# Minibinder design against a Leptospira Lcl C-terminal domain-containing protein

Target, the Lcl C-terminal domain-containing protein from Leptospira (possibly one domain of it): MKWGRVFLPWFFLGVLSVNAYTGPFTNIGDGTVLDQKSGLVWQRCASGQGSAGDSYTDCSVGAANAVAWTAALAYCNSLNLGGGGWRLPSVKELVSLVDYSKTASPFINQTFFPNAADSYWTSTTHPSGSYKFQAYQVIFTSGTYDTFDKATSAVRVRCVR

Starting minibinder: MRKSIREIMEEVLEEMENDPDEPFHKDPELAKDYEAFKEALANADPNAPAVELVELMLGQGGFAYNFMDRLEERLQ

Predicted complex (target, then binder):
């Protein structure tokens, strides 16, 4: 990671830091993570991972659910985790969690999102009407995104609010 | 009061039933799929998690595809 600074002390509150690709994050402690940059609140553990009994510490309890796209929408809509109001993130929102500063997979901050490999659904449908049966997924294994068949139960879920 | 996923699904089903332009009103194969879909929803475990319910209903034939297009709009 490469750091840079600009100081104009009486005109600016701090140093412009070049190289923070994600976060800063706050682990709330109830299974949620605040992204301080966007103000978004994320599920710390993906659907099927983590437990209140383990305070969502490392997301090792259970296993991530691989589901069809409409089931992912329904899951986030019904989720009660530190309250309601959850939704499936857009592709732009979920890409904001891709940590391009890392040199090894998975390309996400594992301190705040432990056990977070593989692909995750977004709420963003393919832009072409001929391909409306596909939606975007973000692939943290490679740090990329691509579209995938909405009806195939093969993609994980991380909700946002 | 927030509606459950099942309540939303039942509303979508009713919307489709009342829409004269829905293909299942005129296509016998879709009509069979609709009847199976309706029965499966009625018989589904009322306490099933939202994911399990939606995954079950996806398996109910060609009508389910048209249903899911409407459901996704309600969930976004």
């Amino acid at each position: 990671m490469k750091w840079g600074r600009v100081f104009l002390p009486w005109f600016f509150l701090g140093v412009l830091s070049v190289n923070a690709y994600t976060g800063p994050f706050t682990n709330i402690g109830d299974g949620t993570v605040l992204d301080q940059k966007s103000g978004l609140v994320w599920q710390r553990c993906a659907s099927g991972q983590g437990s209140a009994g383990d305070s969502y510490t490392d997301c090792s309890v259970g296993a991530a659910n691989a589901v069809a796209w409409t089931a992912a929408l329904a899951y986030c809509n019904s989720l009660n985790l530190g309250g309601g109001g959850w939704r499936l993130p857009s592709v732009k929102e979920l890409v904001s969690l891709v940590d391009y500063s890392k040199t090894a997979s998975p390309f996400i901050n594992q301190t705040f999102f432990p056990n977070a490999a593989d692909s995750y659904w977004t709420s963003t449908t393919h832009p072409s009407g001929s391909y409306k049966f596909q939606a975007y997924q973000v692939i943290f294994t490679s740090g990329t995104y691509d579209t995938f068949d909405k009806a195939t139960s093969a993609v994980r879920v991380r909700c946002v609010r | 009061m927030r509606k459950s996923i099942r309540e939303i699904m039942e509303e979508v089903l009713e919307e489709m039933e009342n829409d004269p332009d829905e293909p299942f009103h005129k296509d016998p194969e879709l009509a069979k799929d609709y009847e199976a879909f309706k029965e499966a929803l009625a018989n589904a475990d009322p306490n099933a998690p939202a994911v399990e319910l939606v995954e079950l209903m996806l398996g109910q034939g060609g009508f389910a595809y048209n249903f899911m297009d409407r459901l996704e709009e309600r969930l976004q």

Every structure and binding effect described here was predicted by computation, not measured.

## Step 1: V51I, L56K

Together, V51I and L56K in the binder's helix 3 were predicted to be advantageous. V51 had touched only the target's Y75, whereas isoleucine, one carbon larger, also reached target loop residues N65 and V67. Position 56 made no lasting contact as either residue, so the added packing was the likelier cause. This variant became the parent sequence.

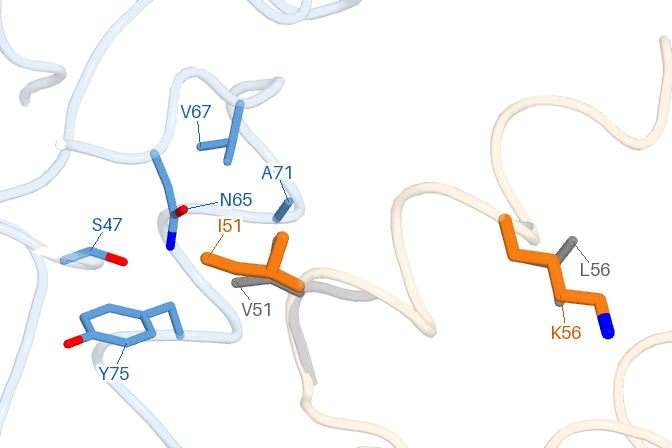
V51I and L56K with target N65, V67 and Y75, showing old side chains in gray, new ones in orange and target residues in blue. These views use one predicted model apiece and draw its polar contacts as dashes; the text goes by what most predictions agree on, which may be fewer bonds.

## Step 2: A48L, E55Q

With A48L and E55Q, predicted binding was reduced. Binder loop position 48 stayed clear of the target. Q55, though uncharged, kept the glutamate's packing against target V67 and A71 and its hydrogen bonds to S153 and the A68 backbone. The contacts did not explain the decline, and the parent sequence stood.

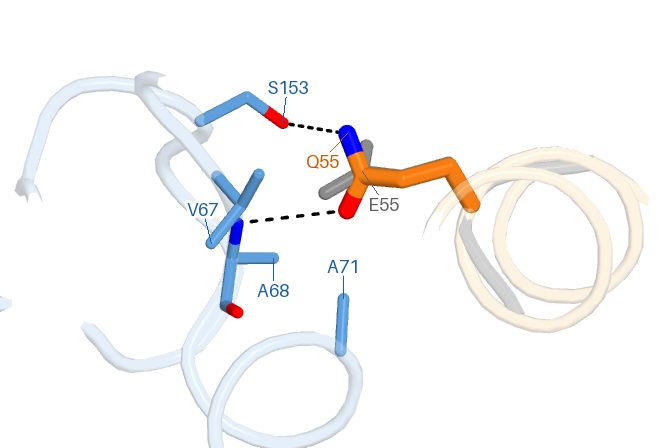
E55Q beside target V67, A68, A71 and S153.

## Step 3: A50G, I51T, M68V

The variant carrying A50G, I51T and M68V was predicted to bind far worse and was dropped. Glycine lost the contact with target A74, threonine held only target Y75, and valine in helix 4 scarcely reached target T70. Binder R2 picked up target N77, but shrinking three nonpolar side chains probably cost much more.

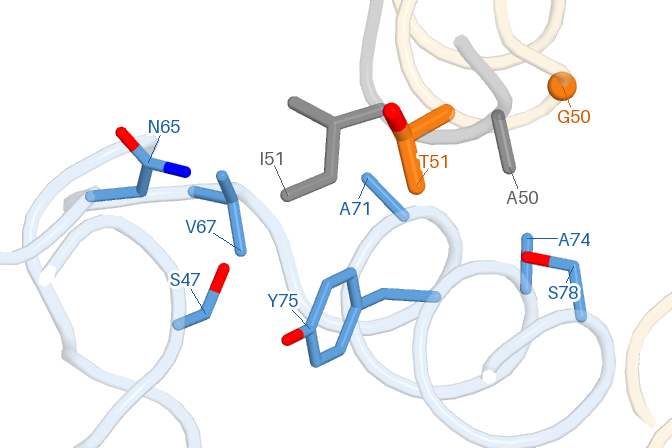
I51T and A50G near target N65, V67, A74 and Y75.

## Step 4: D69E, E72R, L75Y

D69E, E72R and L75Y, all in helix 4, were predicted to be severely damaging, and no reliable complex emerged. In the parent sequence, D69 and E72 formed salt bridges with target K132 and K150, while L75 lay against target L73, A74 and N77. Arginine may have repelled K150, and tyrosine may have crowded the target's helix.

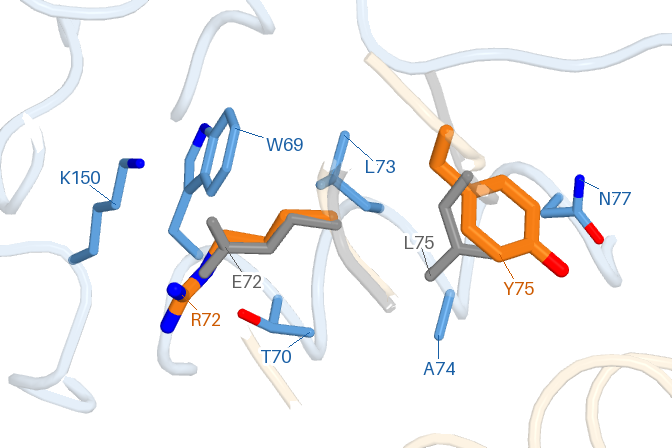
E72R and L75Y overlaid on the parent's pose, with target W69, L73, A74 and K150.

## Step 5: I5K, L71T, E72A

Predicted binding was greatly reduced by I5K, L71T and E72A, leaving the binder's placement uncertain. I5, in helix 1, had rested on target A74 and N77, and L71 on target T70. Both became polar, while alanine could not reproduce E72's salt bridge to target K150 or hydrogen bond to T70. Any of these could have been responsible.

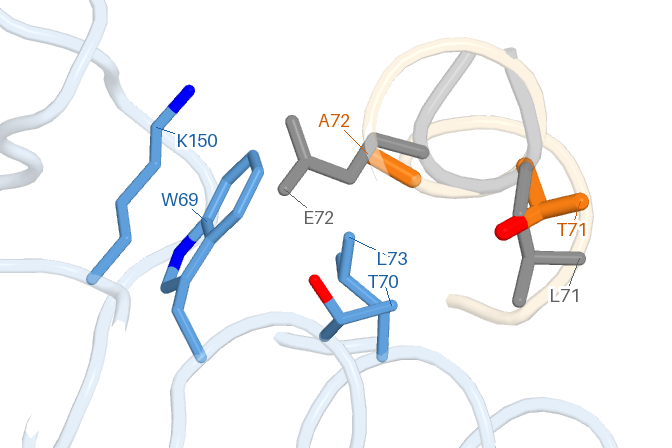
E72A and L71T superimposed on the parent's pose near target W69, T70 and K150.

## Step 6: E55Q, M68I

Pairing E55Q with M68I gave a binder predicted to bind worse, so the parent sequence stayed. Q55 kept its hydrogen bond to the target's A68 backbone but lost the one to S153. I68 still touched target T70, although a β-branched side chain might fit there less well than flexible methionine.

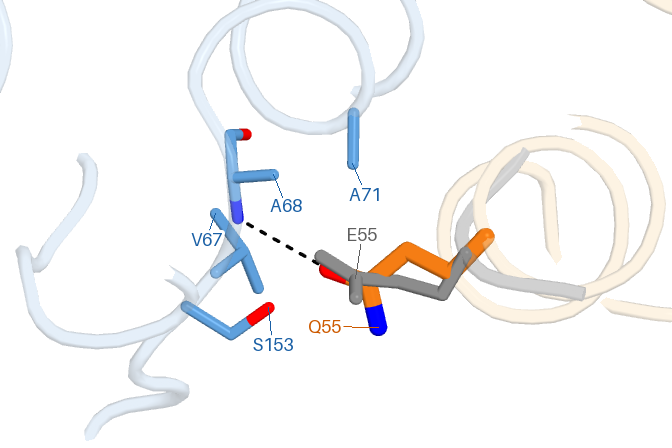
E55Q facing target V67, A68, A71 and S153.

## Step 7: I8V, L71N

I8V with L71N was predicted to be highly damaging, with no dependable binding position. Binder I8 had only grazed target N77, while L71 packed against target T70. As in step 5, position 71 had turned polar, which may have weakened that contact or the binder's own core.

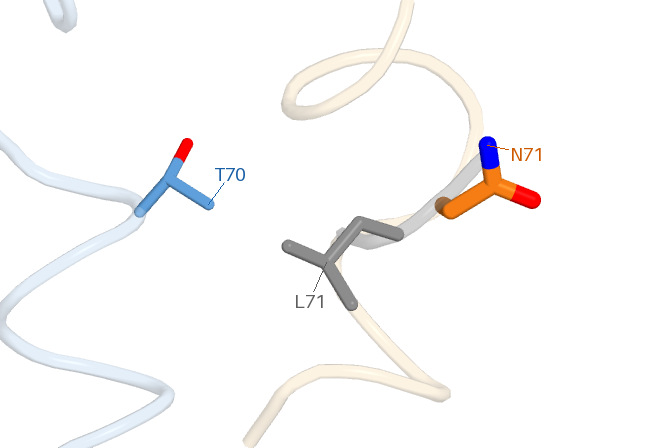
L71N placed on the parent's pose beside target T70.

## Step 8: E17R, L58M, Q76M

Predicted binding improved with E17R, L58M and Q76M, and all three entered the parent sequence. L58 had hardly reached target A68, but the longer methionine packed against both A68 and A151. At the binder's C-terminus, M76 gave up a hydrogen bond to the target's S123 backbone while staying on W69 and L73, nonpolar partners suited to methionine. Binder I51 also gained target A71, and position 17 remained outside the interface. Better nonpolar packing was a plausible cause, though no substitution was isolated.

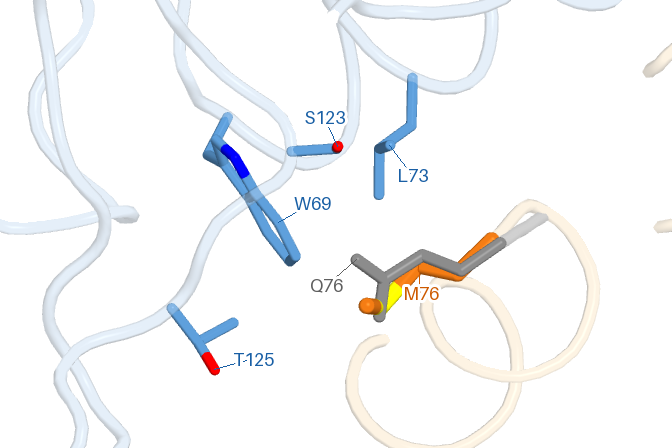
Q76M near target W69, L73, S123 and T125.

## Step 9: I51W, L75K

Introducing I51W and L75K sharply reduced predicted binding, and the complex could not be modelled reliably. Tryptophan may have been too large for I51's place among target N65, V67, A71 and Y75. Lysine brought a charge where binder L75 had covered the target's nonpolar L73 and A74.

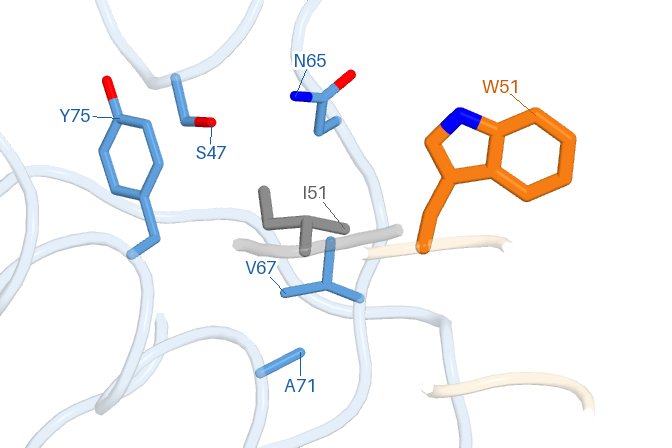
I51W overlaid on the parent's pose among target N65, V67, A71 and Y75.

## Step 10: I51Y, E55V, L75Q

I51Y, E55V and L75Q were together predicted to bind much worse, without a trustworthy pose. Valine could not supply E55's hydrogen bonds to target S153 and the A68 backbone. An aromatic ring at binder position 51 and a polar group at 75 may also have disturbed the packing those positions provided.

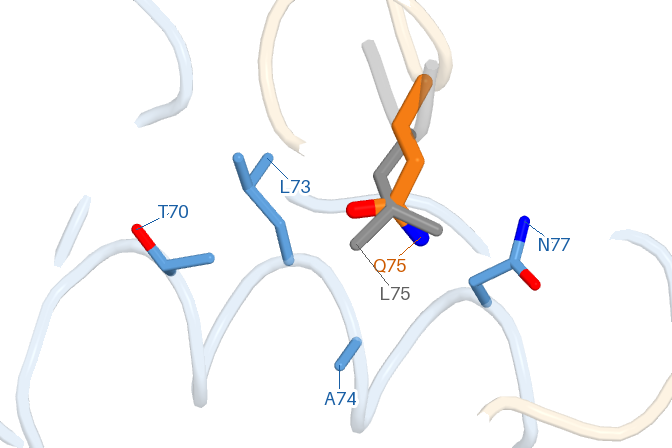
L75Q set on the parent's pose against target T70, L73, A74 and N77.

## Step 11: A50W, I51Y, M58W

The combination of A50W, I51Y and M58W was predicted to be very damaging and yielded no credible binding arrangement. Binder A50 had sat against target A74, and M58 against target A68 and A151. Three large rings on helix 3 probably held it away from this closely fitting surface.

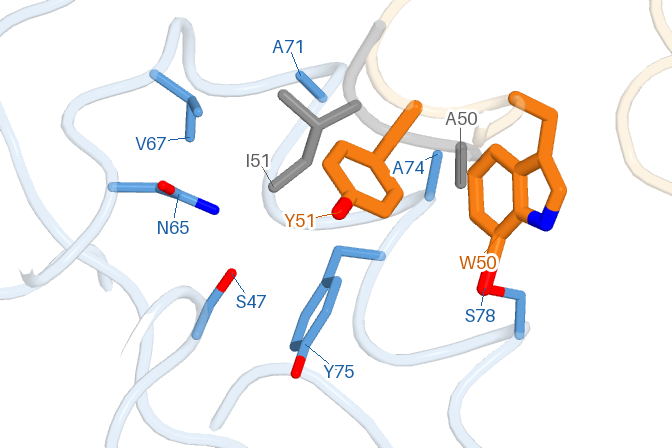
I51Y and A50W near target V67, A71, A74 and Y75.

## Step 12: I51L, M58F, M76F

With I51L, M58F and M76F, predicted binding was heavily reduced and the pose became uncertain. All three binder positions stayed hydrophobic, suggesting that shape mattered too. Leucine branches differently from isoleucine, and rigid phenylalanines may not have settled against target A151 or W69 as the methionines had.

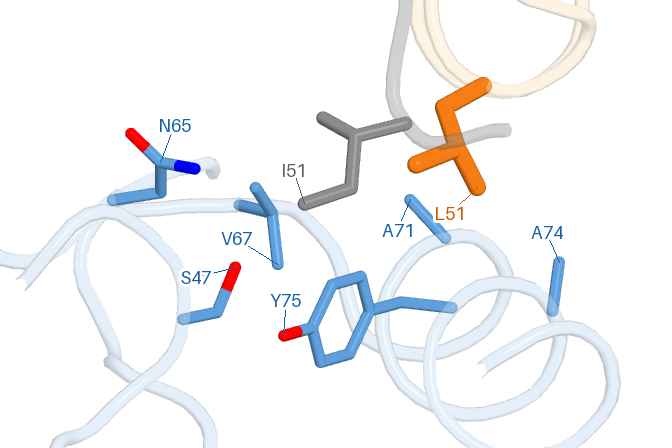
I51L among target N65, V67, A71 and Y75.

## Step 13: I5A, A50D, E55F

A binder with I5A, A50D and E55F was predicted to bind far worse, and its position was unresolved. I5 and A50 had both touched target A74; one was now shortened and the other charged. Phenylalanine, like valine earlier, offered no side-chain hydrogen bond to the target's A68 backbone.

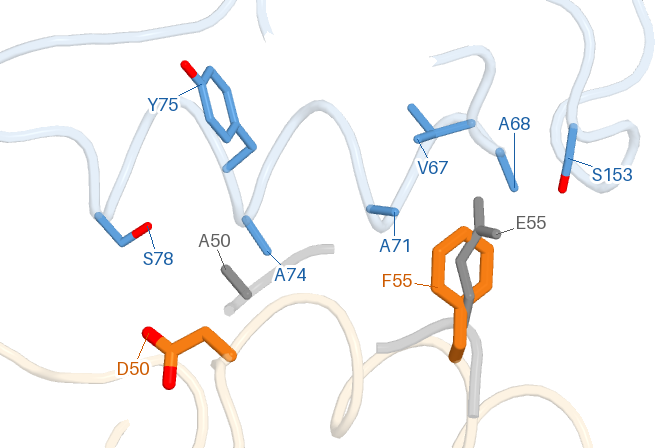
E55F and A50D with target A68, A71, A74 and S153.

## Step 14: P49S, A50P, E55Q

P49S, A50P and E55Q were jointly predicted to be advantageous and were carried forward. P50 kept alanine's contact with target A74 and added S78, while position 49 stayed off the target. Proline is compact and suits the start of a helix, which may explain its fit here. Q55 retained the hydrogen bond to the target's A68 backbone but not to S153. Since E55Q had appeared in two variants predicted to bind worse, the shifted proline was the likelier source of the gain.

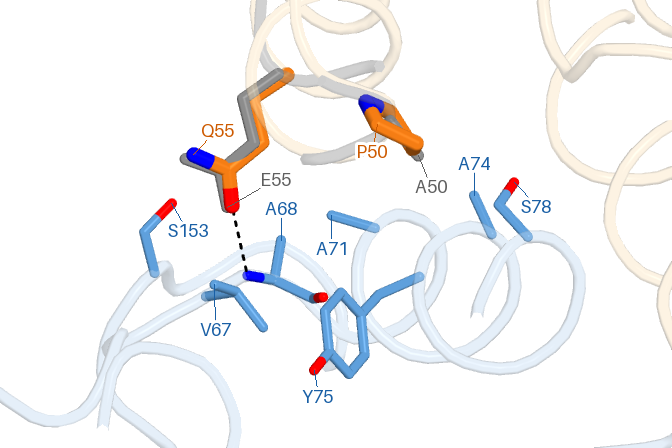
E55Q and A50P beside target A68, A74, S78 and S153.

## Step 15: I5L, M57F

Predicted binding was strongly reduced by I5L and M57F, and neither was kept. L5 held target A74 but lost N77, and binder Q55 lost target V67. Position 57 had no persistent target contact before or after, so phenylalanine might have acted by shifting the binder's helices. These modest contact changes only partly explained so large a drop.

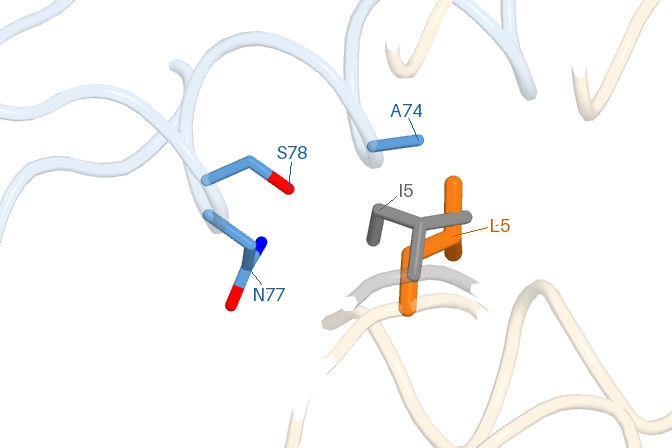
I5L next to target A74, N77 and S78.

## Step 16: E29G, K32E, M68I

E29G, K32E and M68I were predicted to be damaging, leaving the parent sequence in place. The two helix 2 positions lay away from the target, and I68 still met target T70, so the contacts gave no explanation. M68I had also accompanied the decline in step 6, although here glycine could have loosened helix 2.

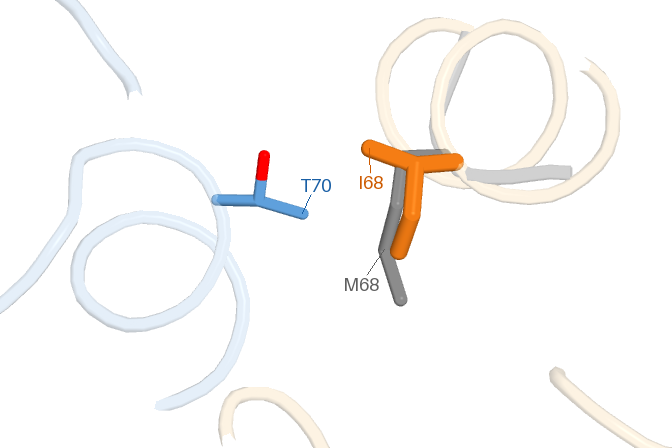
M68I beside target T70.

## Step 17: I8H, P50W, E72Q

The variant with I8H, P50W and E72Q was predicted to bind much worse, and no convincing complex formed. Glutamine lacked the charge for E72's salt bridge to target K150, and tryptophan may have overfilled the space by target A74 and S78. Binder I8 had only brushed target N77, leaving histidine's role unclear.

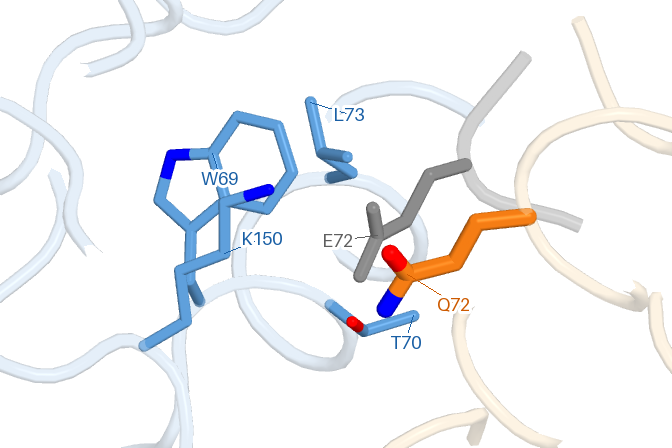
E72Q superimposed on the parent's pose near target W69, T70, L73 and K150.

## Step 18: N43A, N66Y

N43A and N66Y were predicted to be tolerated, with binding essentially unchanged. Neither binder position, in helices 2 and 4 respectively, engaged the target before or after. The parent sequence was retained.

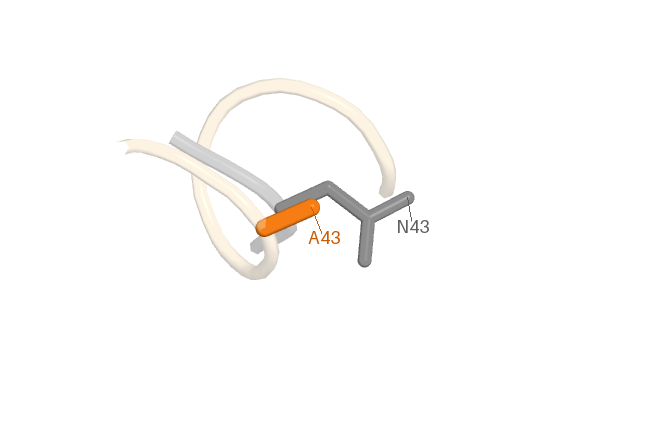
N43A, with no target residue close enough to be drawn.

## The final design and what the target wants

The best design came from step 14 and carried E17R, P49S, A50P, V51I, E55Q, L56K, L58M and Q76M. It was predicted to bind far better than the starting minibinder, with a confidently modelled interface.

Final sequence: MRKSIREIMEEVLEEMRNDPDEPFHKDPELAKDYEAFKEALANADPNASPIELVQKMMGQGGFAYNFMDRLEERLM

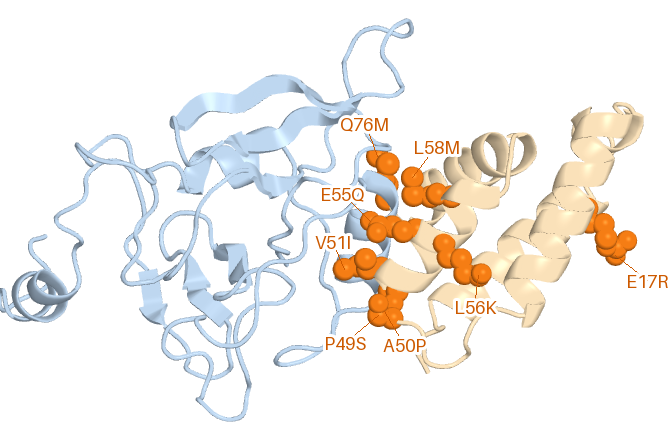
The final complex, with the target pale blue, the binder pale orange and side chains differing from the start as orange spheres.

The predictions favor close, mostly aliphatic packing along the target's helix from W69 to S78 and its neighbouring loops. On binder helix 3, that means compact P50 against target A74 and S78, I51 among N65, V67, A71 and Y75, V54 on T70 and A71, and flexible M58 reaching A68 and A151. Elsewhere on the binder, I5 and L75 cover target A74 and N77, M68 and L71 meet T70, and M76 lies on W69 and L73.

Two polar features persisted: a glutamine or glutamate at binder position 55 hydrogen-bonding to the target's A68 backbone, and a negative charge at 72 facing target K150. The hydrogen bonds to target S123 and S153 appeared dispensable.

The predictions disfavor aromatic rings at binder positions 50, 51, 55, 58, 75 and 76, polar replacements at 5, 51, 71 and 75, β-branched residues at 68, and loss of the charge at 72. Even isoleucine-to-leucine swaps at 5 and 51 accompanied large predicted losses. Every substitution was tested alongside others, so these preferences remain inferences from combinations.